# Editing a minibinder against a Sphingorhabdus response regulator

The target is a response regulator from Sphingorhabdus sp.

Target sequence: MLQGKRILLVEDEAIIAMMLEDMVVKLEGIAIGPATNVQSGMDMARMEDFDAAVLDVNLGDGTSIEIADLLTERHIPFILATGYDATTQNTHKAPILQKPYMMRDLELALSQIFCRIKTN

Starting binder sequence: MDEVREAIKDYPEDEQEEVLRLVEKAKKSRVYDEIVRIIIEVLEKVKGKEEKERYEAMGMILRVLRKLARQ

The two are predicted to dock like this:
């Protein structure tokens, strides 16, 4: 359970974004966004307060690599969601969600990034 | 539509009817192909899993479709 943690969502597909919002709310979190492109994702990552992020690797107008780099520099944990593109798998050591994913998959990935904070 | 009908055939009849009604309303939507693709992918992902997970997936689909219908 997320216990009110704020989760930035960066996802360009509207239906997937709606599903992500539903999942975050069902896990007792607060969805920030969703940001639907690289620029709005970067703007929110700079300006919003949040505890973690779920980043779709491919955003239609580019990739979320710059956003992931920014969050890495700021020590904000994140999850990468991907279809078949493995371009960022090895550079960020973030948990990977393979599309399509369900609420249990998301819960486990979020638990890993928040558990890592707790144990370190 | 036939792909959606096949994907939901093992769910309660009232839920099948609601899904088909809402997908039909969305046929002229810009997101129609995404809706169909997502329904099929989600329900295929949970095929063969426990009843709780399967019905949870349908519940999520219905909540999303209902939200779309209100826009």
């Amino acid at each position: 359970m997320l216990q009110g943690k704020r989760i930035l969502l960066v996802e360009d597909e509207a239906i997937i974004a709606m599903m992500l919002e539903d999942m975050v709310v069902k896990l007792e979190g607060i969805a920030i966004g969703p940001a639907t492109n690289v620029q709005s994702g970067m703007d929110m990552a700079r300006m919003e307060d949040f505890d973690a992020a779920v980043l779709d690797v491919n955003l239609g107008d580019g990739t979320s690599i710059e956003i992931a780099d920014l969050l890495t520099e700021r020590h904000i944990p994140f999850i990468l969601a991907t279809g078949y593109d493995a371009t960022t798998q090895n550079t960020h050591k973030a948990p990977i969600l393979q599309k399509p994913y369900m609420m249990r998959d998301l819960e486990l990935a979020l638990s890993q990034i928040f558990c890592r904070i707790k144990t370190n | 539509m036939d792909e959606v009908r096949e994907a939901i055939k093992d769910y309660p009849e009232d839920e099948q009817e609601e899904v088909l009604r809402l997908v039909e309303k969305a046929k002229k939507s810009r997101v129609y192909d995404e809706i169909v693709r997502i329904i099929i992918e989600v329900l295929e992902k949970v095929k063969g899993k426990e009843e709780k997970e399967r019905y949870e997936a349908m519940g999520m689909i219905l909540r999303v479709l209902r939200k779309l219908a209100r826009q």

Every structure and binding outcome here is a computer prediction, not a laboratory measurement.

## Step 1: I61→M

The binder's I61 sits in helix 4 and makes no lasting contact with the target. With methionine there, predicted affinity falls, and the starting design remains the reference, the best design so far.

The new side chain only grazes target M19, while binder E41 loses its packing against target P100. Replacing a branched side chain with a longer, flexible one may shift how the binder's helices fit together.

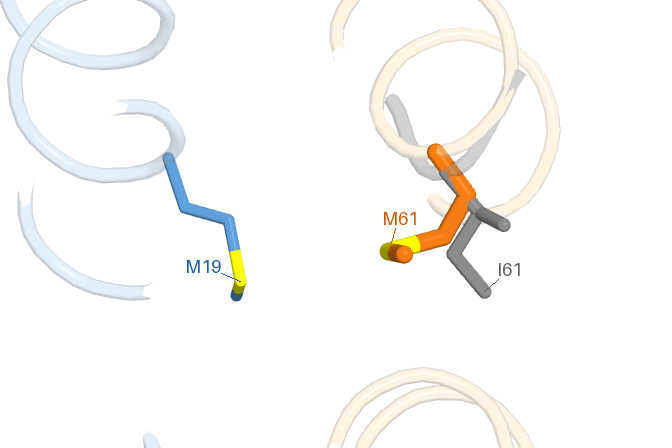
I61→M beside target M19, with the old side chain in gray, the new one in orange and the target in blue. Each close-up shows one of several predicted models, with close polar atoms joined by dashes; some don't hold up in repeat predictions, and the text doesn't count them.

## Step 2: M60→A

Next door in helix 4, binder M60 rests against the target methionines M19, M23 and M102. Alanine makes predicted affinity fall sharply, and the edit is dropped.

The variant has no reliable bound structure to inspect. A lone methyl group probably cannot reach far enough to cover this hydrophobic patch.

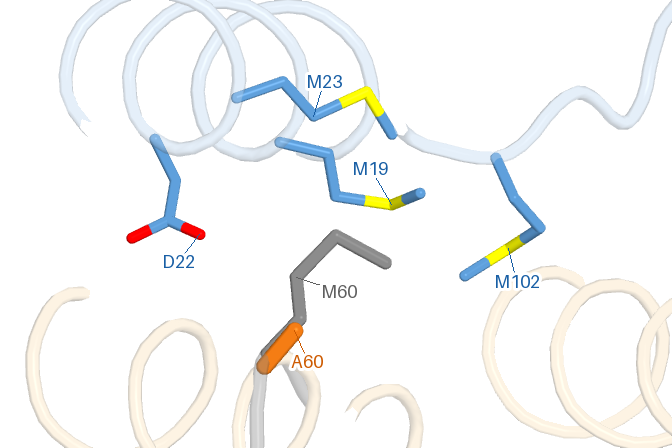
M60→A overlaid on the reference pose, with target M19, D22, M23 and M102.

## Step 3: E53→H/M60→S

Both edits lie in helix 4, where binder E53 brushes target R104 and binder M60 covers the methionine patch. The pair comes out far behind in the prediction, so neither is kept.

How this variant would sit on the target is uncertain. Serine is short and polar, and the alanine result suggests that losing M60 could be enough to explain the drop. The histidine's share cannot be separated out.

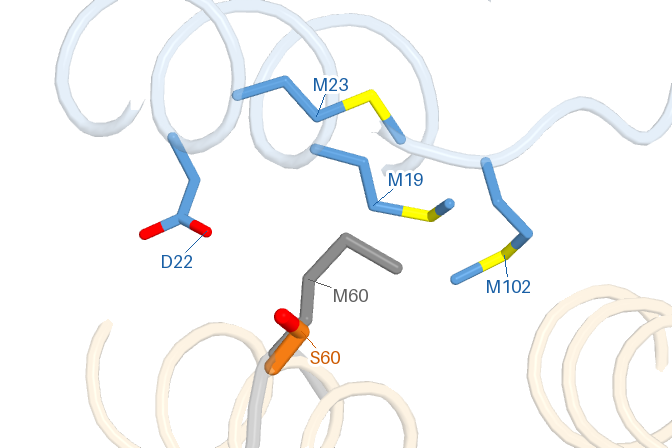
M60→S placed on the reference pose, among target M19, D22, M23 and M102.

## Step 4: R63→Y

Binder R63, in helix 4, forms a salt bridge with target D22 and lies against target K26, despite their shared positive charge. Predicted affinity decreases steeply with tyrosine, and arginine stays.

No convincing complex emerges. Tyrosine removes any repulsion from K26 but also gives up the charge that pairs with D22, which seems to matter more.

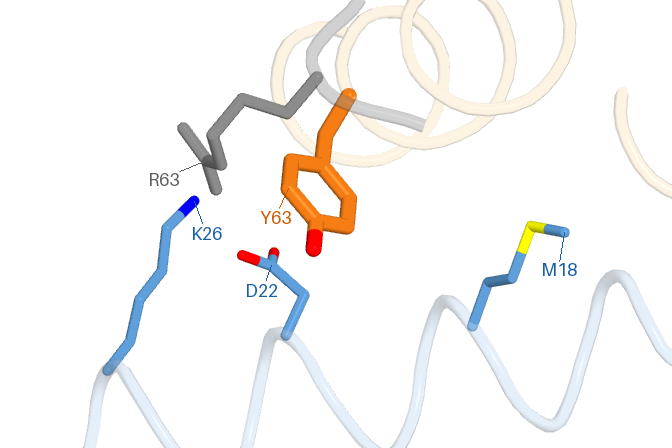
R63→Y with target M18, D22 and K26.

## Step 5: L68→H

Near the end of helix 4, binder L68 leans on target I15 and M18. Histidine leaves predicted affinity about the same, and the reference keeps its leucine.

The ring still packs against M18, though no longer against I15. This position appears to tolerate a more polar side chain, and its contact with I15 looks dispensable.

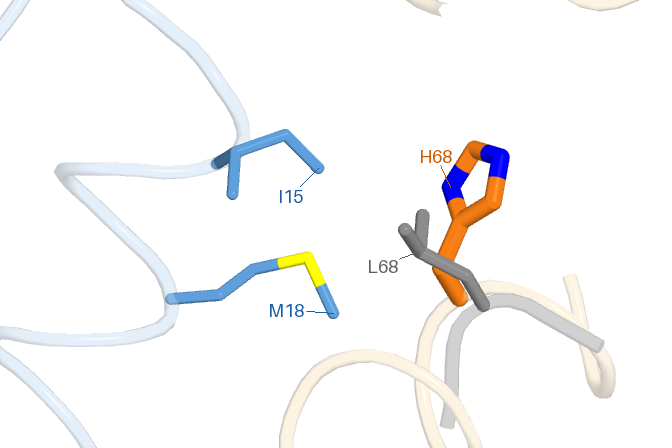
L68→H next to target I15 and M18.

## Step 6: I35→R/K67→Y

Binder I35, in helix 3, touches target I15, while binder K67, in helix 4, lies along target M18. Together the edits bring a large decrease in predicted affinity, and both are discarded.

The binder can no longer be placed with confidence. Arginine may push a charge into a hydrophobic contact, or tyrosine may fit poorly where a flexible lysine lay. Either edit, or both, could be responsible.

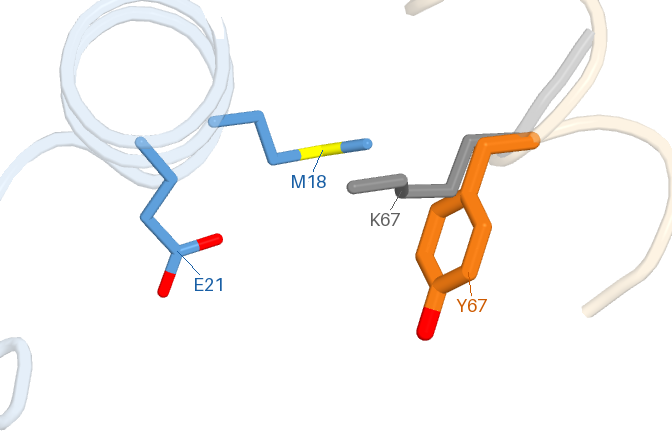
K67→Y superimposed on the reference pose, with target M18 and E21.

## Step 7: V42→E

From helix 3, binder V42 nestles against target M19 and M102. The glutamate variant comes out far behind in the prediction, so valine is retained.

Its contacts are too uncertain to read. The likely problem is that a carboxylate pressed against methionines must shed water without gaining a charged partner in return.

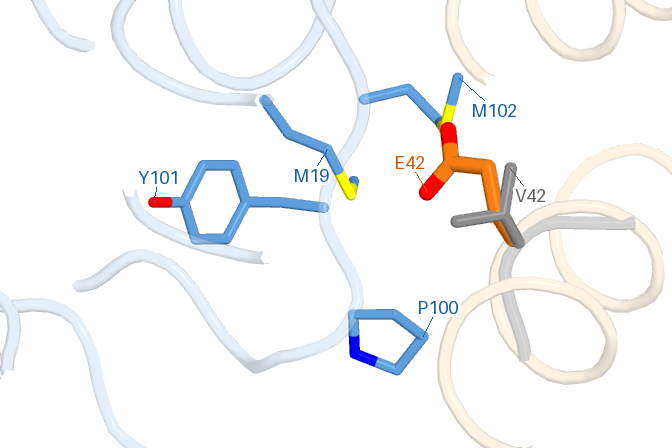
V42→E laid over the reference pose, with target M19, P100, Y101 and M102.

## Step 8: R37→Y/E56→Q

Binder R37, in helix 3, makes a salt bridge with target E13, and binder E56, in helix 4, just reaches target M103. Predicted affinity falls a long way, and the reference is unchanged.

The prediction yields no dependable binding arrangement. Losing the bridge to E13 is a plausible cause, especially as binder E34 holds another negative charge near that target residue. Neither edit is tested alone, however, so E56→Q may contribute.

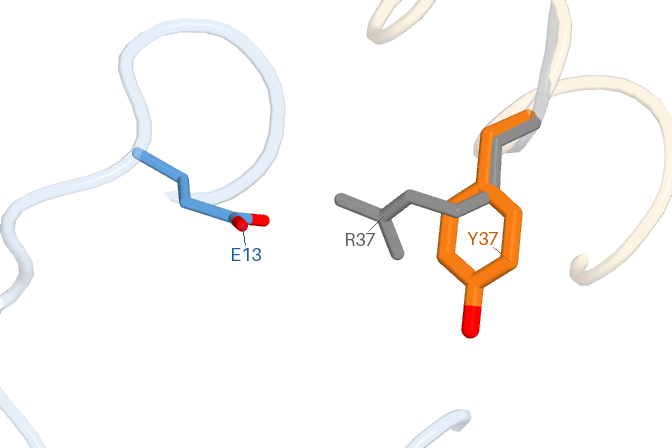
R37→Y overlaid on the reference pose, beside target E13.

## Step 9: Q71→M

Q71, the binder's last residue, sits in a loop and lightly touches target M18. Predicted affinity is essentially level with methionine, and the edit is not adopted.

M71 finds no stable contact with the target. A chain end is probably too mobile for added hydrophobicity alone to help.

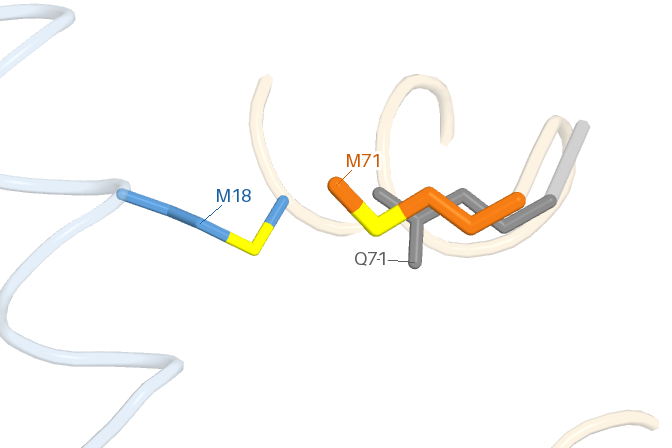
Q71→M near target M18.

## Step 10: M60→K/V64→Y

These binder residues are a turn apart in helix 4. M60 meets target M19, M23 and M102, and V64 meets target M18 and M19. With both replaced, predicted affinity decreases greatly, and the pair is set aside.

No trustworthy pose is found. Lysine has roughly methionine's reach but brings a charge to a nonpolar patch, while tyrosine may be too bulky for the valine's space. The result does not separate these effects.

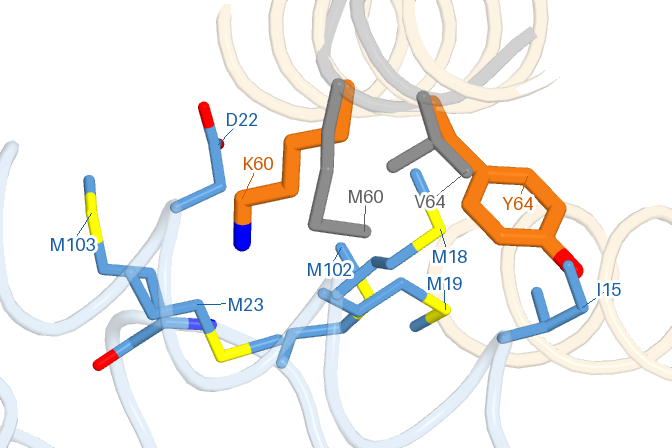
M60→K/V64→Y placed on the reference pose, with target I15, M18, M19, D22, M23, M102 and M103.

## Step 11: V19→L

Binder V19 lies in helix 2 and has no sustained contact with the target. Predicted affinity rises with leucine, and this variant becomes the reference.

L19 does not engage the target either, so direct contacts do not explain the gain. Leucine is larger and favors helices more than valine does, so it may steady the fold behind the binding face.

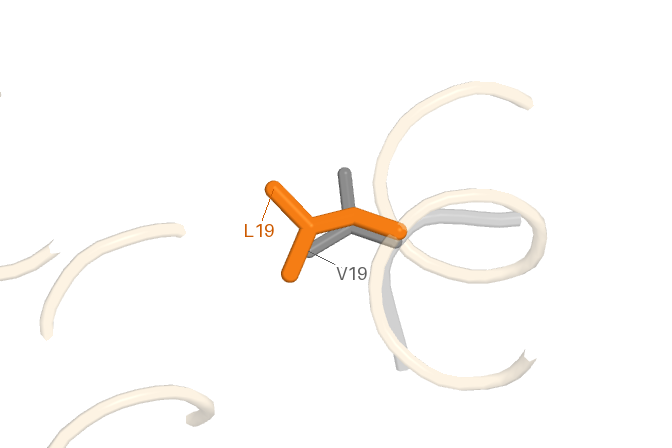
V19→L, with no target residue close enough to draw.

## Step 12: Y11→Q

Binder Y11 occupies a loop away from the interface. Against the new reference, glutamine makes little difference to predicted affinity, and tyrosine stays.

Q11 is likewise clear of the target. The aromatic ring seems to add little to the modelled interaction.

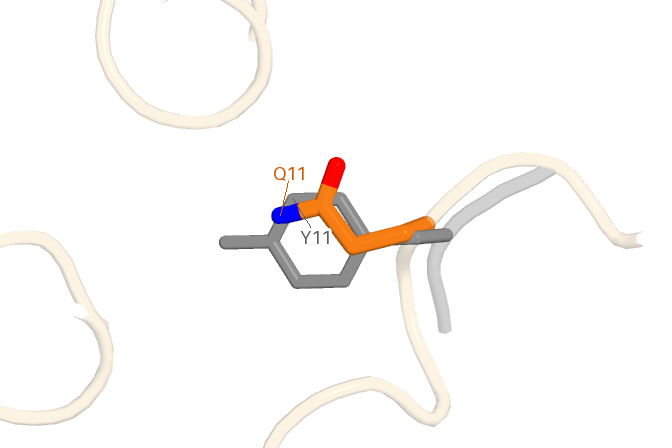
Y11→Q, with no target residue in range.

## Step 13: R63→Q

This edit returns to the helix 4 arginine that pairs with target D22 and rests against target K26. Predicted affinity falls heavily, and the reference keeps R63.

Glutamine hydrogen bonds to K26, but the salt bridge from position 63 is gone. Binder K67 switches its own salt bridge from target E21 to D22, while binder A57 gains packing against target M102 and binder L68 against target I15. These adjustments apparently cannot replace the arginine's pairing with D22.

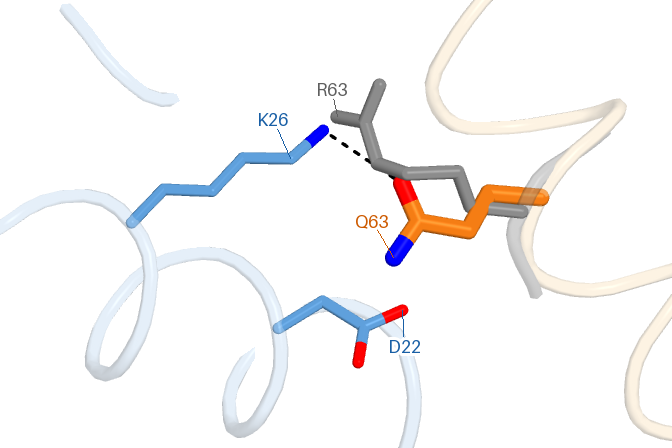
R63→Q with target D22 and K26.

## Step 14: R63→E

Here the same binder arginine, beside target D22 and K26, has its charge reversed. The variant comes out far behind in the prediction and is dropped.

Its position on the target is unresolved. Glutamate could in principle attract K26, but it would also repel D22. Aromatic, neutral polar and acidic replacements all fare badly, which points to a need for positive charge facing D22.

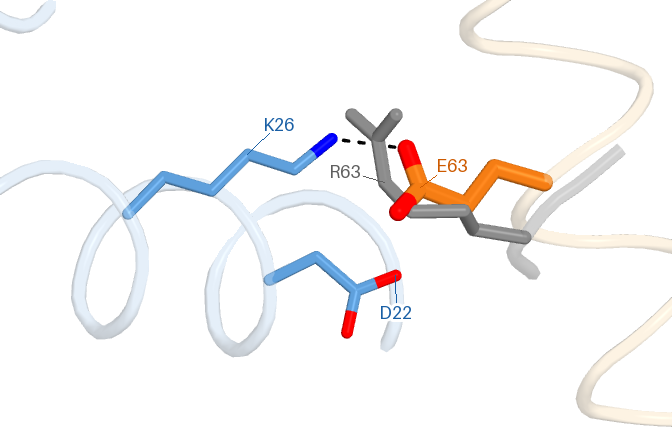
R63→E alongside target D22 and K26.

## Step 15: L43→F/K49→G

Binder L43 is in helix 3 and K49 is in the loop that follows, and neither holds a contact with the target. Predicted affinity increases, so both edits join V19→L in the reference.

The new residues also stay off the target, but binder M60 now packs against target D22 as well. Phenylalanine might adjust the packing between helices, and glycine might ease the turn into helix 4. Neither can be credited alone.

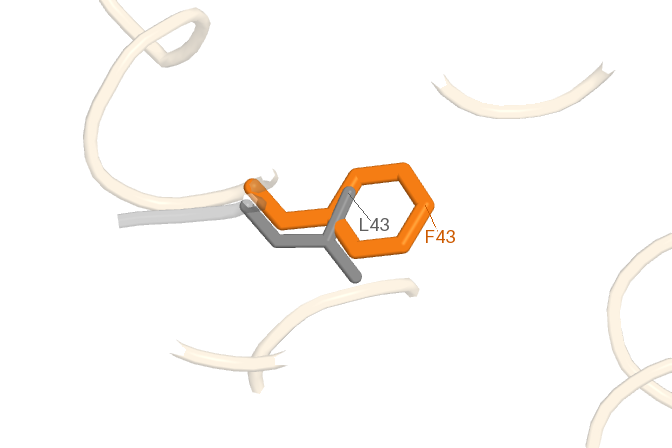
L43→F, with no target residue near enough to show.

## Step 16: E15→D

Binder E15, in helix 2, lies apart from the target. Shortening it to aspartate leaves predicted affinity roughly unchanged, and the edit is not carried forward.

D15 keeps the negative charge and makes no steady target contact. The packing between binder M60 and target D22 disappears at no clear cost, which suggests that it does not by itself explain the previous gain.

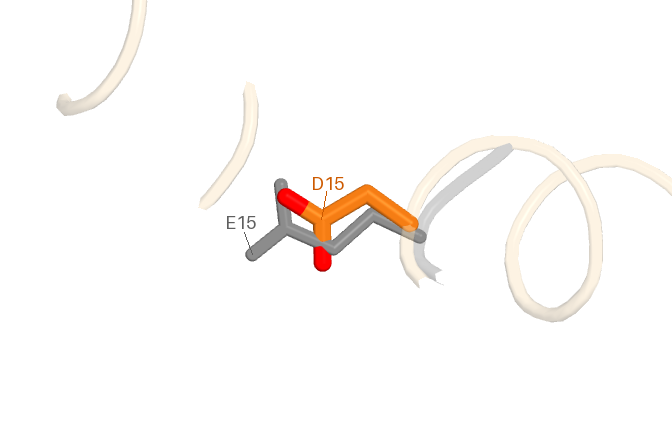
E15→D, with no target residue within drawing distance.

## Step 17: I35→V

Binder I35, in helix 3, sits against target I15. Predicted affinity holds about steady with valine, and the reference retains isoleucine.

The smaller side chain still reaches I15, while binder M60 again loses its contact with target D22. A branched hydrophobic residue of either size seems sufficient here.

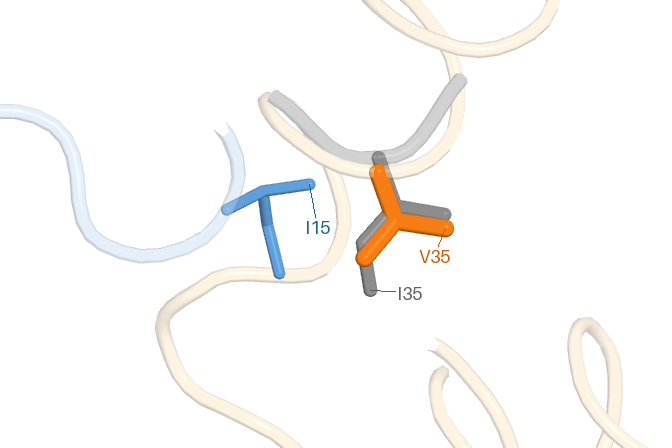
I35→V beside target I15.

## The final design

The best design overall is the one from step 15, carrying V19→L/L43→F/K49→G. It comes out far ahead of the start in the prediction, and its interface is modelled with confidence.

Final binder sequence: MDEVREAIKDYPEDEQEELLRLVEKAKKSRVYDEIVRIIIEVFEKVKGGEEKERYEAMGMILRVLRKLARQ

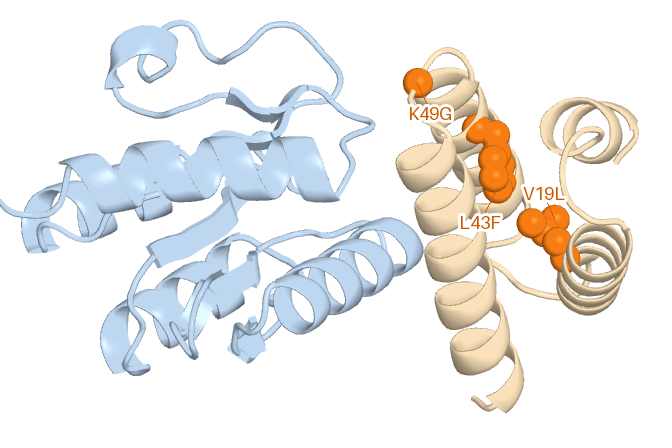
The whole final complex, with the target in pale blue, the binder in pale orange and the side chains from V19→L/L43→F/K49→G as orange spheres.

## What this target wants from a binder

The predictions favor a hydrophobic face built from binder helices 3 and 4. A long, nonpolar side chain at M60 covers target M19, M23 and M102, with compact valines at binder positions 42 and 64 on either side. Binder V31, I35 and I38 gather around target I15, with I38 also reaching target I16 and M19, and binder L68 rests on target M18.

Around that patch, they favor complementary charges. The strongest evidence is for binder R63 facing target D22, while support for binder R37 facing target E13 comes from a double edit. The final model also pairs binder K45, E53 and K67 with target D105, R104 and E21, respectively, and binder E34 hydrogen bonds to the backbone of target A14 and I15. No step changes any of those binder residues alone.

The changes to avoid, by these predictions, are trimming M60 to a small residue, putting an acid at V42, removing the positive charge at R63 and, less severely, swapping I61 for methionine. Valine at binder position 35, histidine at 68 and methionine at 71 are tolerated without benefit. The gains in predicted affinity all come from positions outside the interface, so the favored design keeps its contact residues and changes the scaffold that holds them.